# Nanobody mutations against the HTH-type transcriptional regulator ImmR

The target is ImmR from Clostridiaceae, possibly a single domain of it: MSFAARLKKLREEHRMTQEDLANYLKITRQAVGNYEQGSRFPKDENILNALADLFNVSLDYLLGREEKIPSPSSIDYILEAGNTYEDDKYTALKQLLSSVDDLPVDIIQKLNEIINFFRTYK

The starting nanobody, numbered sequentially along its chain: DVQLVESGGGLVQPGGSLRLSCAASESIIRFNTMAWYRQGPGEQRELVAVITSRDNINYADSVKGRFTISRDNAKNMVYLLMSNLRPEDTAVYYCNRGGRDPWGQGTQVTVSS

All structures and binding effects described here are computed, and none has been measured.

## Trial 1: Asn32Ser

The starting binder, our baseline, has no reliable docked pose, so Asn32 in CDR1 has no assignable partner. The Asn32Ser substitution is predicted to reduce affinity. The pose stays uncertain, leaving no contacts to explain the loss.

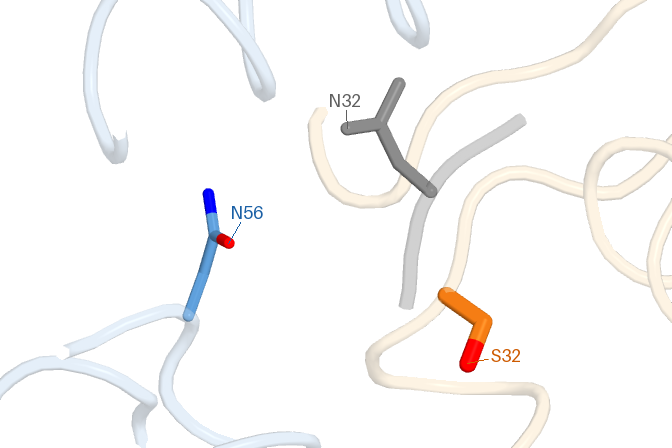
Asn32Ser with target Asn56, showing the old side chain in gray, the new one in orange and target residues in blue. Dashes in these pictures mark polar contacts in a single prediction; the text goes by what most predictions agree on, which may be fewer bonds.

## Trial 2: Asn58Arg and Gly99Ser

Next come Asn58Arg in CDR2 and Gly99Ser in CDR3, neither at a position with known contacts. The pair hurts predicted binding. The longer, charged side chain and less flexible loop yield no convincing pose.

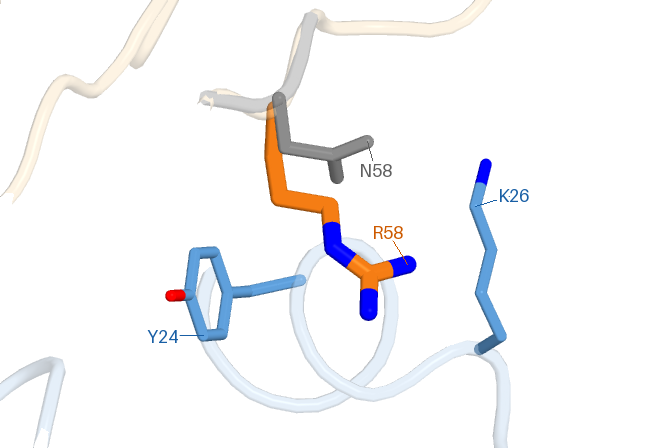
Asn58Arg with target Tyr24 and Lys26, the old binder superposed on the new pose.

## Trial 3: Phe31Ser and Gly99Met

This trial removes a CDR1 ring and adds a flexible hydrophobic side chain to CDR3, both without established partners. Against the baseline, the mutations lower predicted affinity. Docking remains unresolved.

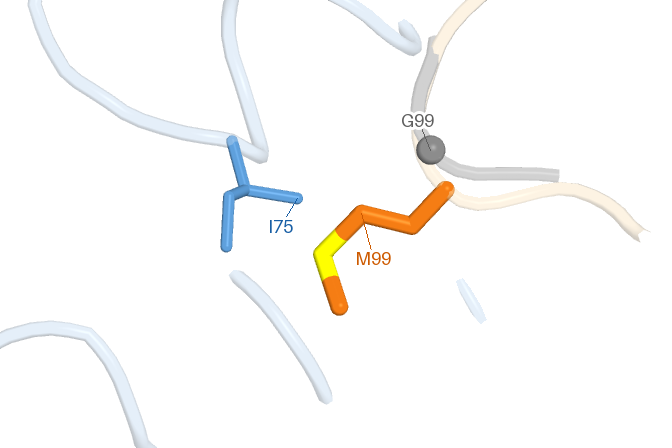
Gly99Met with target Ile75, the old binder superposed on the new pose.

## Trial 4: Phe31His and Gly99Leu

The same two positions now take a polar ring and a branched hydrophobe. Bearing these substitutions, the binder is expected to bind less strongly. Again, there is no trustworthy interface to interpret.

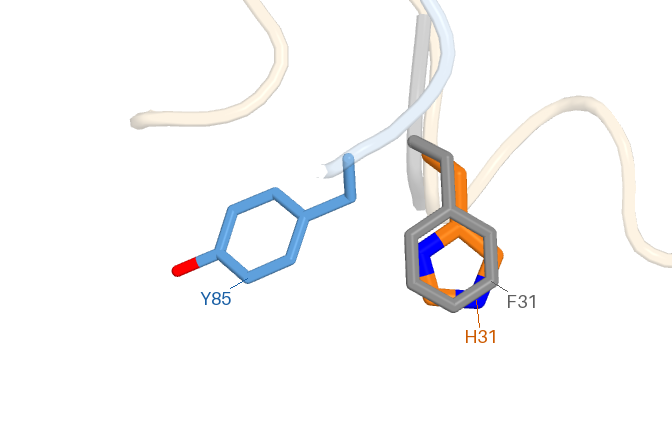
Phe31His with target Tyr85, the old binder superposed on the new pose.

## Trial 5: Ser53Leu and Asn58Arg

Both mutations enlarge CDR2 residues whose contacts are unknown. Modelled binding comes out weaker than for the baseline. The pose is still unsettled, and neither variant containing Arg58 isolates its effect.

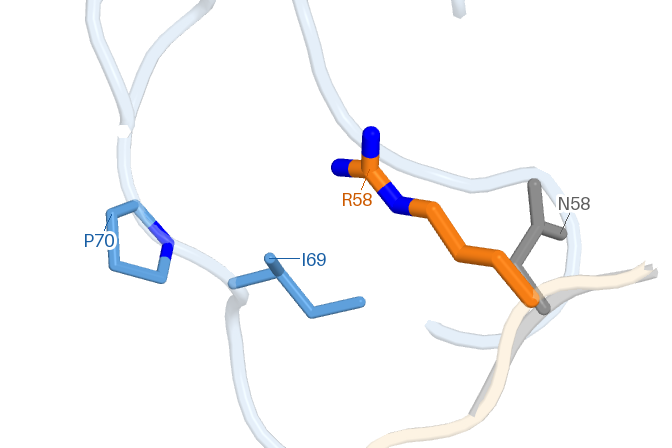
Asn58Arg with target Ile69 and Pro70, the old binder superposed on the new pose.

## Trial 6: Thr33Leu and Ser53Tyr

Two small hydroxyl-bearing residues in CDR1 and CDR2, with no defined partners, become bulkier. Set against the baseline, the variant's predicted binding is inferior. It has no dependable pose to tell us why.

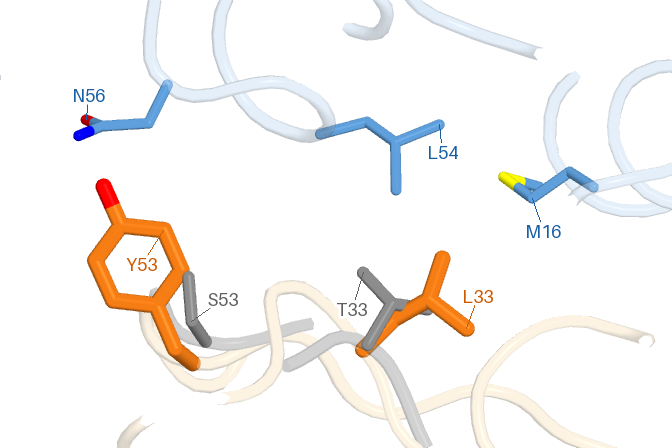
Thr33Leu and Ser53Tyr with target Met16, Leu54 and Asn56, the old binder superposed on the new pose.

## Trial 7: Asn58Ser and Arg100Leu

Here Asn58 in CDR2 shrinks and Arg100 in CDR3 loses its charge; neither has assignable contacts. The substitutions greatly enhance predicted affinity, and this variant becomes the baseline.

A defined pose emerges. Ser58 lies against target Tyr24 and hydrogen-bonds to its backbone, while Leu100 just grazes target Glu13. A short hydroxyl side chain plausibly lets CDR2 sit close to the target helix, but we cannot divide the credit between the mutations.

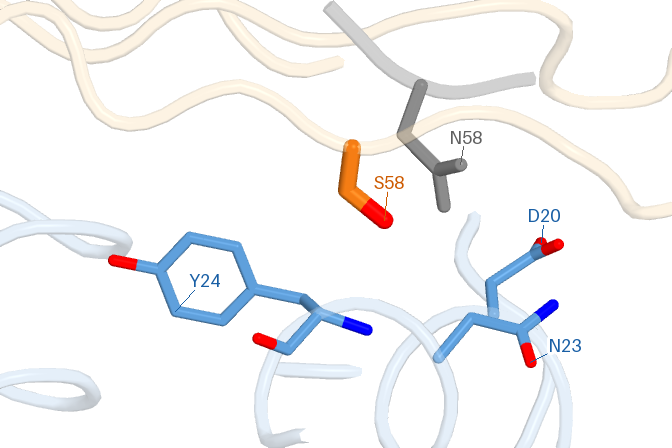
Asn58Ser with target Asp20, Asn23 and Tyr24.

## Trial 8: Arg30Ile and Ser58Leu

Consider Arg30Ile, at a CDR1 position without persistent contacts, together with Ser58Leu, which replaces the hydroxyl bonded to the target's Tyr24 backbone. They hurt predicted binding.

Leu58 meets target Asp20 and Tyr24 but cannot supply that bond, and Ile30 only brushes target Lys89 and Tyr90. The binder shifts, gaining contacts with target Leu93 and Arg119 while its framework Leu47 leaves target Met16 and Asp20. The new contacts apparently do not compensate.

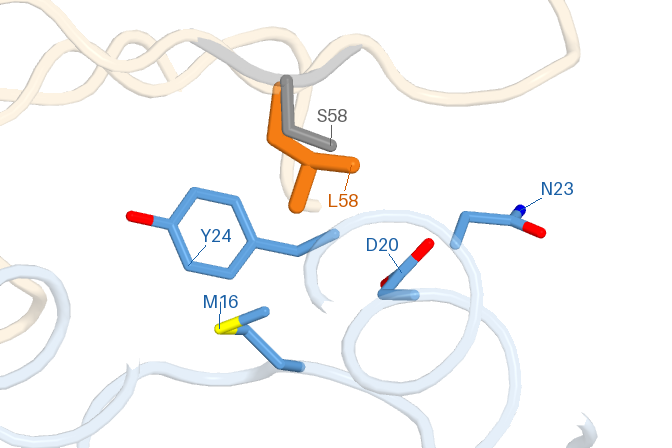
Ser58Leu with target Met16, Asp20, Asn23 and Tyr24, the old binder superposed on the new pose.

## Trial 9: Thr33Ala and Asn56Glu

Binder Thr33 rests on target Leu54 and hydrogen-bonds to the backbone of target Asp53 and Leu54; binder Asn56, in CDR2, bonds to that same aspartate. Relative to the baseline, Thr33Ala with Asn56Glu sharply lowers predicted affinity.

Ala33 keeps the packing and makes a backbone bond to the target's Asn56, but loses threonine's bonds. Glu56 bonds to target Tyr24 while bringing negative charge near target Asp53, which loses its bond to binder Thr52. Lost bonds and repulsion probably outweigh a new salt bridge from binder Arg54 to the aspartate.

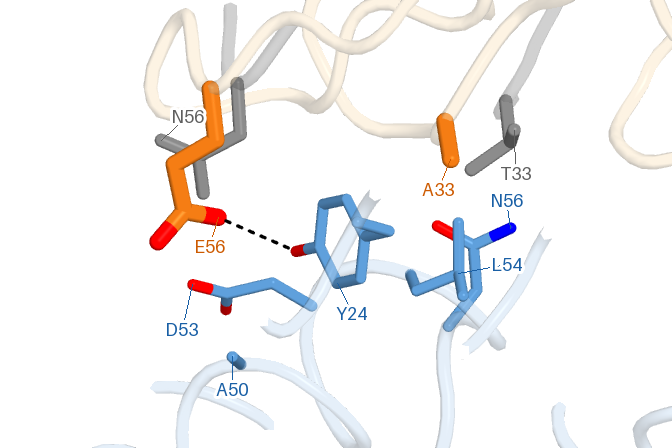
Thr33Ala and Asn56Glu with target Tyr24, Ala50, Asp53, Leu54 and Asn56.

## Trial 10: Gly98Leu

Gly98 in CDR3 makes only glancing contact with target Glu13 and His14. Bearing leucine here, the binder is predicted to bind far more strongly, and the mutation joins the baseline.

Leu98 nestles against target His14, Met16, Leu54 and Phe55, and its backbone hydrogen-bonds to His14. Binder Leu100 now leans on that histidine too. Leucine likely fills a largely hydrophobic patch that glycine left uncovered, helping seat the loop.

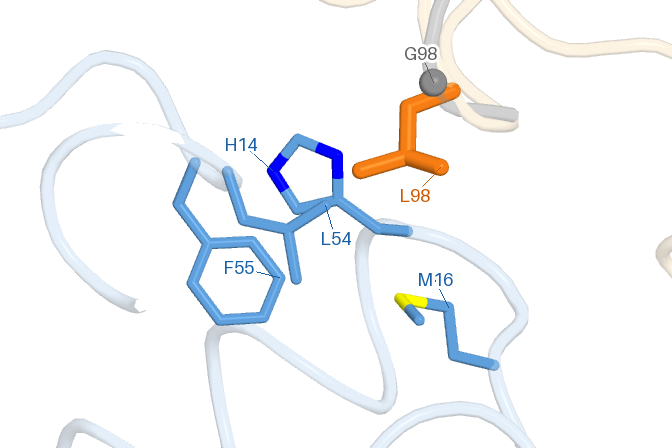
Gly98Leu with target His14, Met16, Leu54 and Phe55.

## Trial 11: Leu98Phe

An aromatic ring replaces the leucine covering target His14, Met16, Leu54 and Phe55. Computed binding comes out weaker than for the baseline.

Phe98 keeps those partners and the backbone bond, and binder Asp61 gains a hydrogen bond to target Asn23. The contacts do not explain the loss; perhaps the rigid ring fits less comfortably.

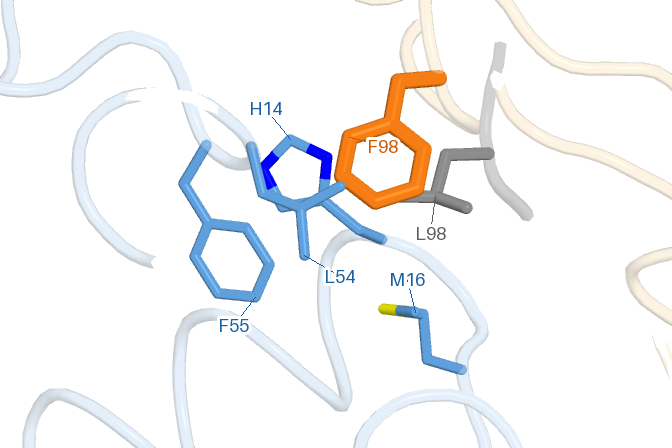
Leu98Phe with target His14, Met16, Leu54 and Phe55.

## Trial 12: Leu98Trp and Leu100His

Both CDR3 leucines change, one on the hydrophobic patch and the other against target His14. Compared with the baseline, predicted binding is far inferior. No reliable pose survives. Tryptophan may overfill the site, though His100 could also be responsible.

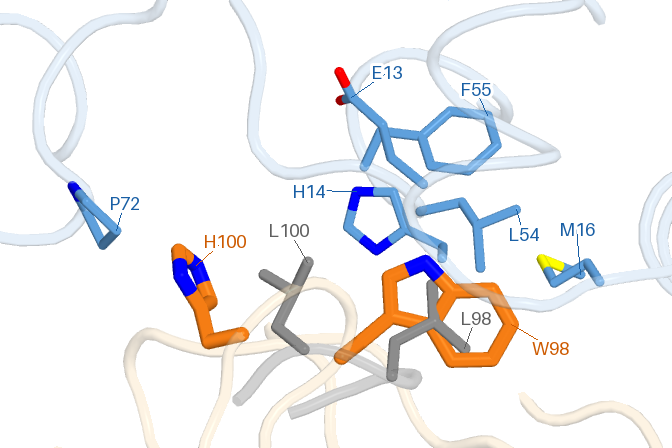
Leu98Trp and Leu100His with target Glu13, His14, Met16, Leu54, Phe55 and Pro72, the variant superposed on the earlier pose.

## Trial 13: Ser58Phe and Leu100Arg

Phenylalanine replaces the serine bonded to target Tyr24, and arginine returns in place of the leucine on target His14. The substitutions greatly reduce predicted affinity.

Arg100 still reaches that histidine, and Phe58 touches target Asn23 and Tyr24 without the backbone bond. The pose shifts, and binder Thr52 loses its packing on target Tyr24 and Leu54. As with Leu58, bulk may displace the binder, although neither trial tests position 58 alone.

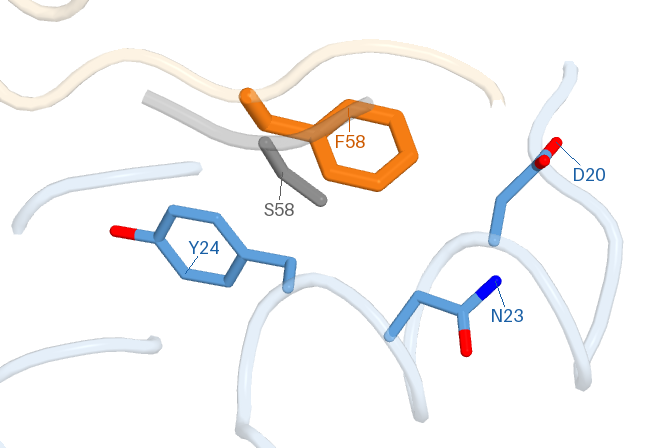
Ser58Phe with target Asp20, Asn23 and Tyr24.

## Trial 14: Thr52His and Leu100Val

Now take Thr52His with Leu100Val. Thr52 in CDR2 sits against target Tyr24, Asp53 and Leu54, bonding to the aspartate, while Leu100 contacts target His14. The pair badly hurts predicted binding. Docking becomes uncertain, possibly because histidine crowds threonine's niche, with valine's shorter reach another candidate.

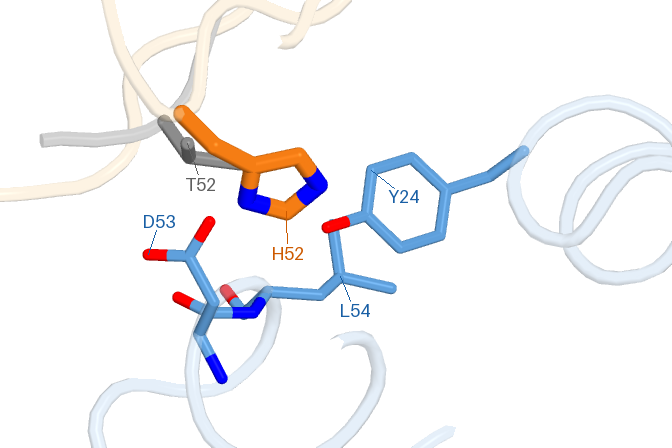
Thr52His with target Tyr24, Asp53 and Leu54, the variant superposed on the earlier pose.

## Trial 15: Val50Tyr and Leu100Tyr

Tyrosines replace CDR2 Val50, which skims target Leu54, and Leu100, beside target His14. Against the baseline, they lower predicted affinity substantially. The binder has no credible pose, so crowding by either ring is only a guess.

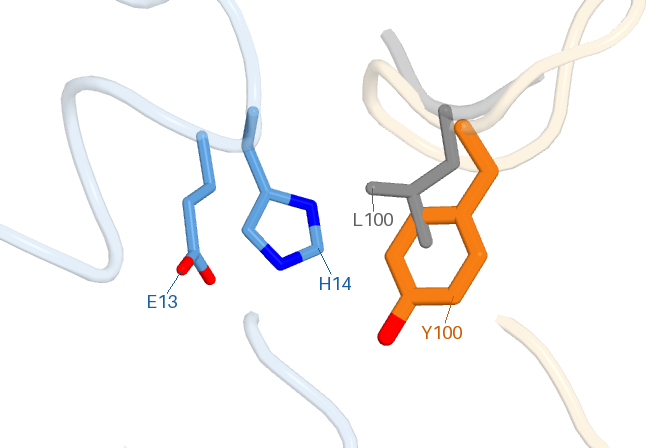
Leu100Tyr with target Glu13 and His14, the variant superposed on the earlier pose.

## Trial 16: Leu98Ile and Leu100Ser

The two leucines contacting target His14 become a beta-branched isomer and a small polar residue. So substituted, the binder is expected to bind much less strongly.

Ile98 retains target His14 and Met16 but loses Leu54, Phe55 and the backbone bond; Ser100 scarcely reaches target Arg15. As the pose moves, binder Asp101 forms a salt bridge with that arginine, but binder Thr33 and Tyr37 lose backbone bonds to target Asp53 and His14, respectively. Thr33 also slips off target Leu54. Poorer CDR3 packing may unsettle the wider interface.

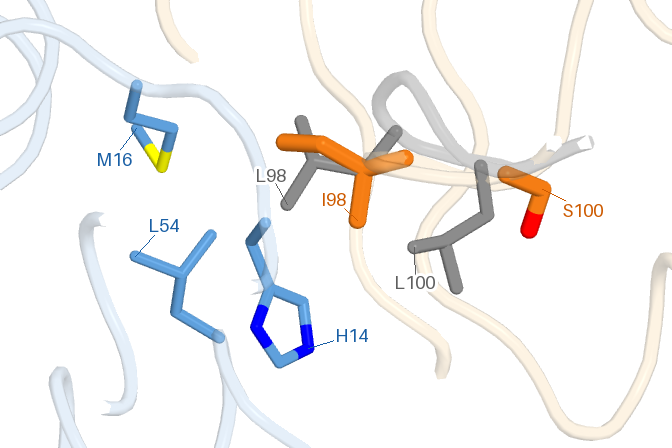
Leu98Ile and Leu100Ser with target His14, Met16 and Leu54, the old binder superposed on the new pose.

## Trial 17: Arg54Lys and Leu98Ile

Arg54 in CDR2 lies along target Asp53 and Thr84, while Leu98 covers the hydrophobic patch. With lysine and isoleucine in their places, modelled binding comes out far weaker than for the baseline.

Lys54 forms a salt bridge with target Asp53 but leaves Thr84. Ile98 again loses target Phe55 and the backbone bond to His14. That recurrence suggests beta-branching fits poorly here, though isoleucine is never tested alone.

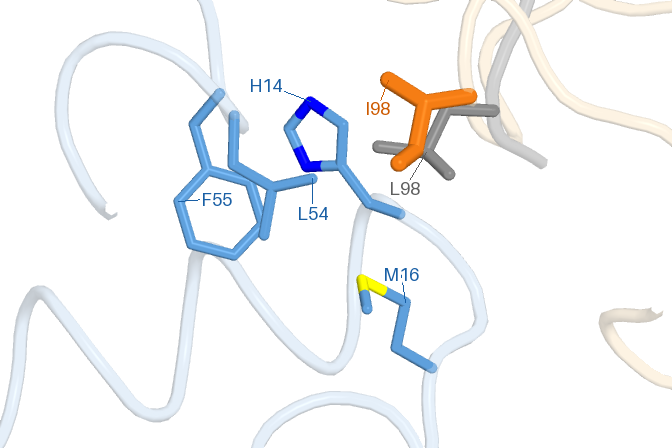
Leu98Ile with target His14, Met16, Leu54 and Phe55.

## Trial 18: Thr33Ile

This mutation swaps an ethyl group for the hydroxyl of Thr33, which bonds to the backbone of target Asp53 and Leu54. Set against the baseline, the variant's predicted binding is far inferior. The pose is no longer dependable. Together with the Ala33 variant, this suggests that the hydroxyl matters, though added bulk may contribute.

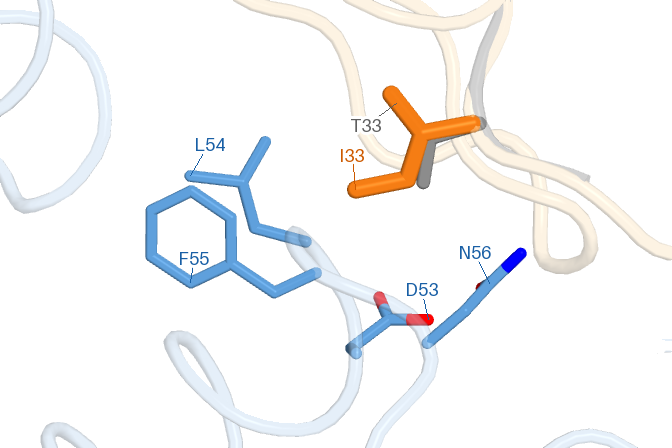
Thr33Ile with target Asp53, Leu54, Phe55 and Asn56, the variant superposed on the earlier pose.

## Trial 19: Thr52Asp

A carboxylate replaces the threonine that bonds to target Asp53 and touches Tyr24 and Leu54. The substitution reduces predicted affinity.

Asp52 contacts and hydrogen-bonds to target Tyr24, but sits near the like-charged target Asp53. That aspartate loses its bond to binder Asn56, while binder Arg54 trades packing against it for a salt bridge. As with Glu56, repulsion probably disrupts the polar network.

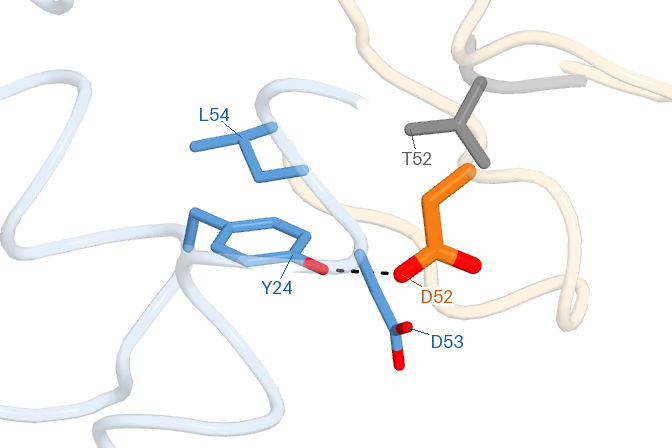
Thr52Asp with target Tyr24, Asp53 and Leu54.

## The resulting design

The best design comes from trial 10 and carries Asn58Ser, Gly98Leu and Arg100Leu: DVQLVESGGGLVQPGGSLRLSCAASESIIRFNTMAWYRQGPGEQRELVAVITSRDNISYADSVKGRFTISRDNAKNMVYLLMSNLRPEDTAVYYCNRLGLDPWGQGTQVTVSS

Its predicted binding is far better than the starting nanobody's, with moderate confidence in the interface.

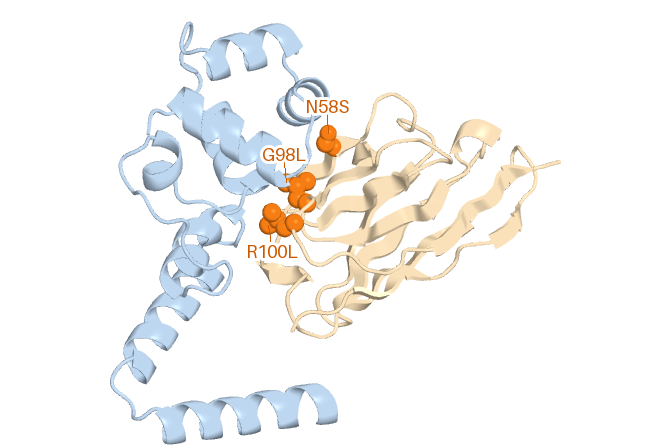
The whole final complex, with the target pale blue, the binder pale orange and side chains differing from the start as orange spheres.

## What the target wants from a binder

The predictions favor a medium-sized aliphatic side chain on the target's His14, Met16, Leu54 and Phe55 patch. Leucine at binder position 98 is the best tried and the only gain isolated by a single mutation. Around it, binder Leu100 and Tyr37 engage target His14, the Gly99 backbone and Trp103 engage target Arg15, and Leu47 covers target Met16 and Asp20.

Beside that patch, they favor compact, neutral hydrogen-bonding residues: binder Thr33 for the backbone of target Asp53 and Leu54, Thr52 and Asn56 for target Asp53, and Ser58 for the backbone of target Tyr24.

The models argue against acidic residues near target Asp53, removing the binder's Thr33 hydroxyl, and aromatic rings or beta-branching at position 98. Bulk at binder positions 50, 52 and 58 also looks unfavorable, though that evidence comes from paired mutations. Finally, they favor preserving this close fit over adding salt bridges, since every variant that gains one has weaker predicted binding.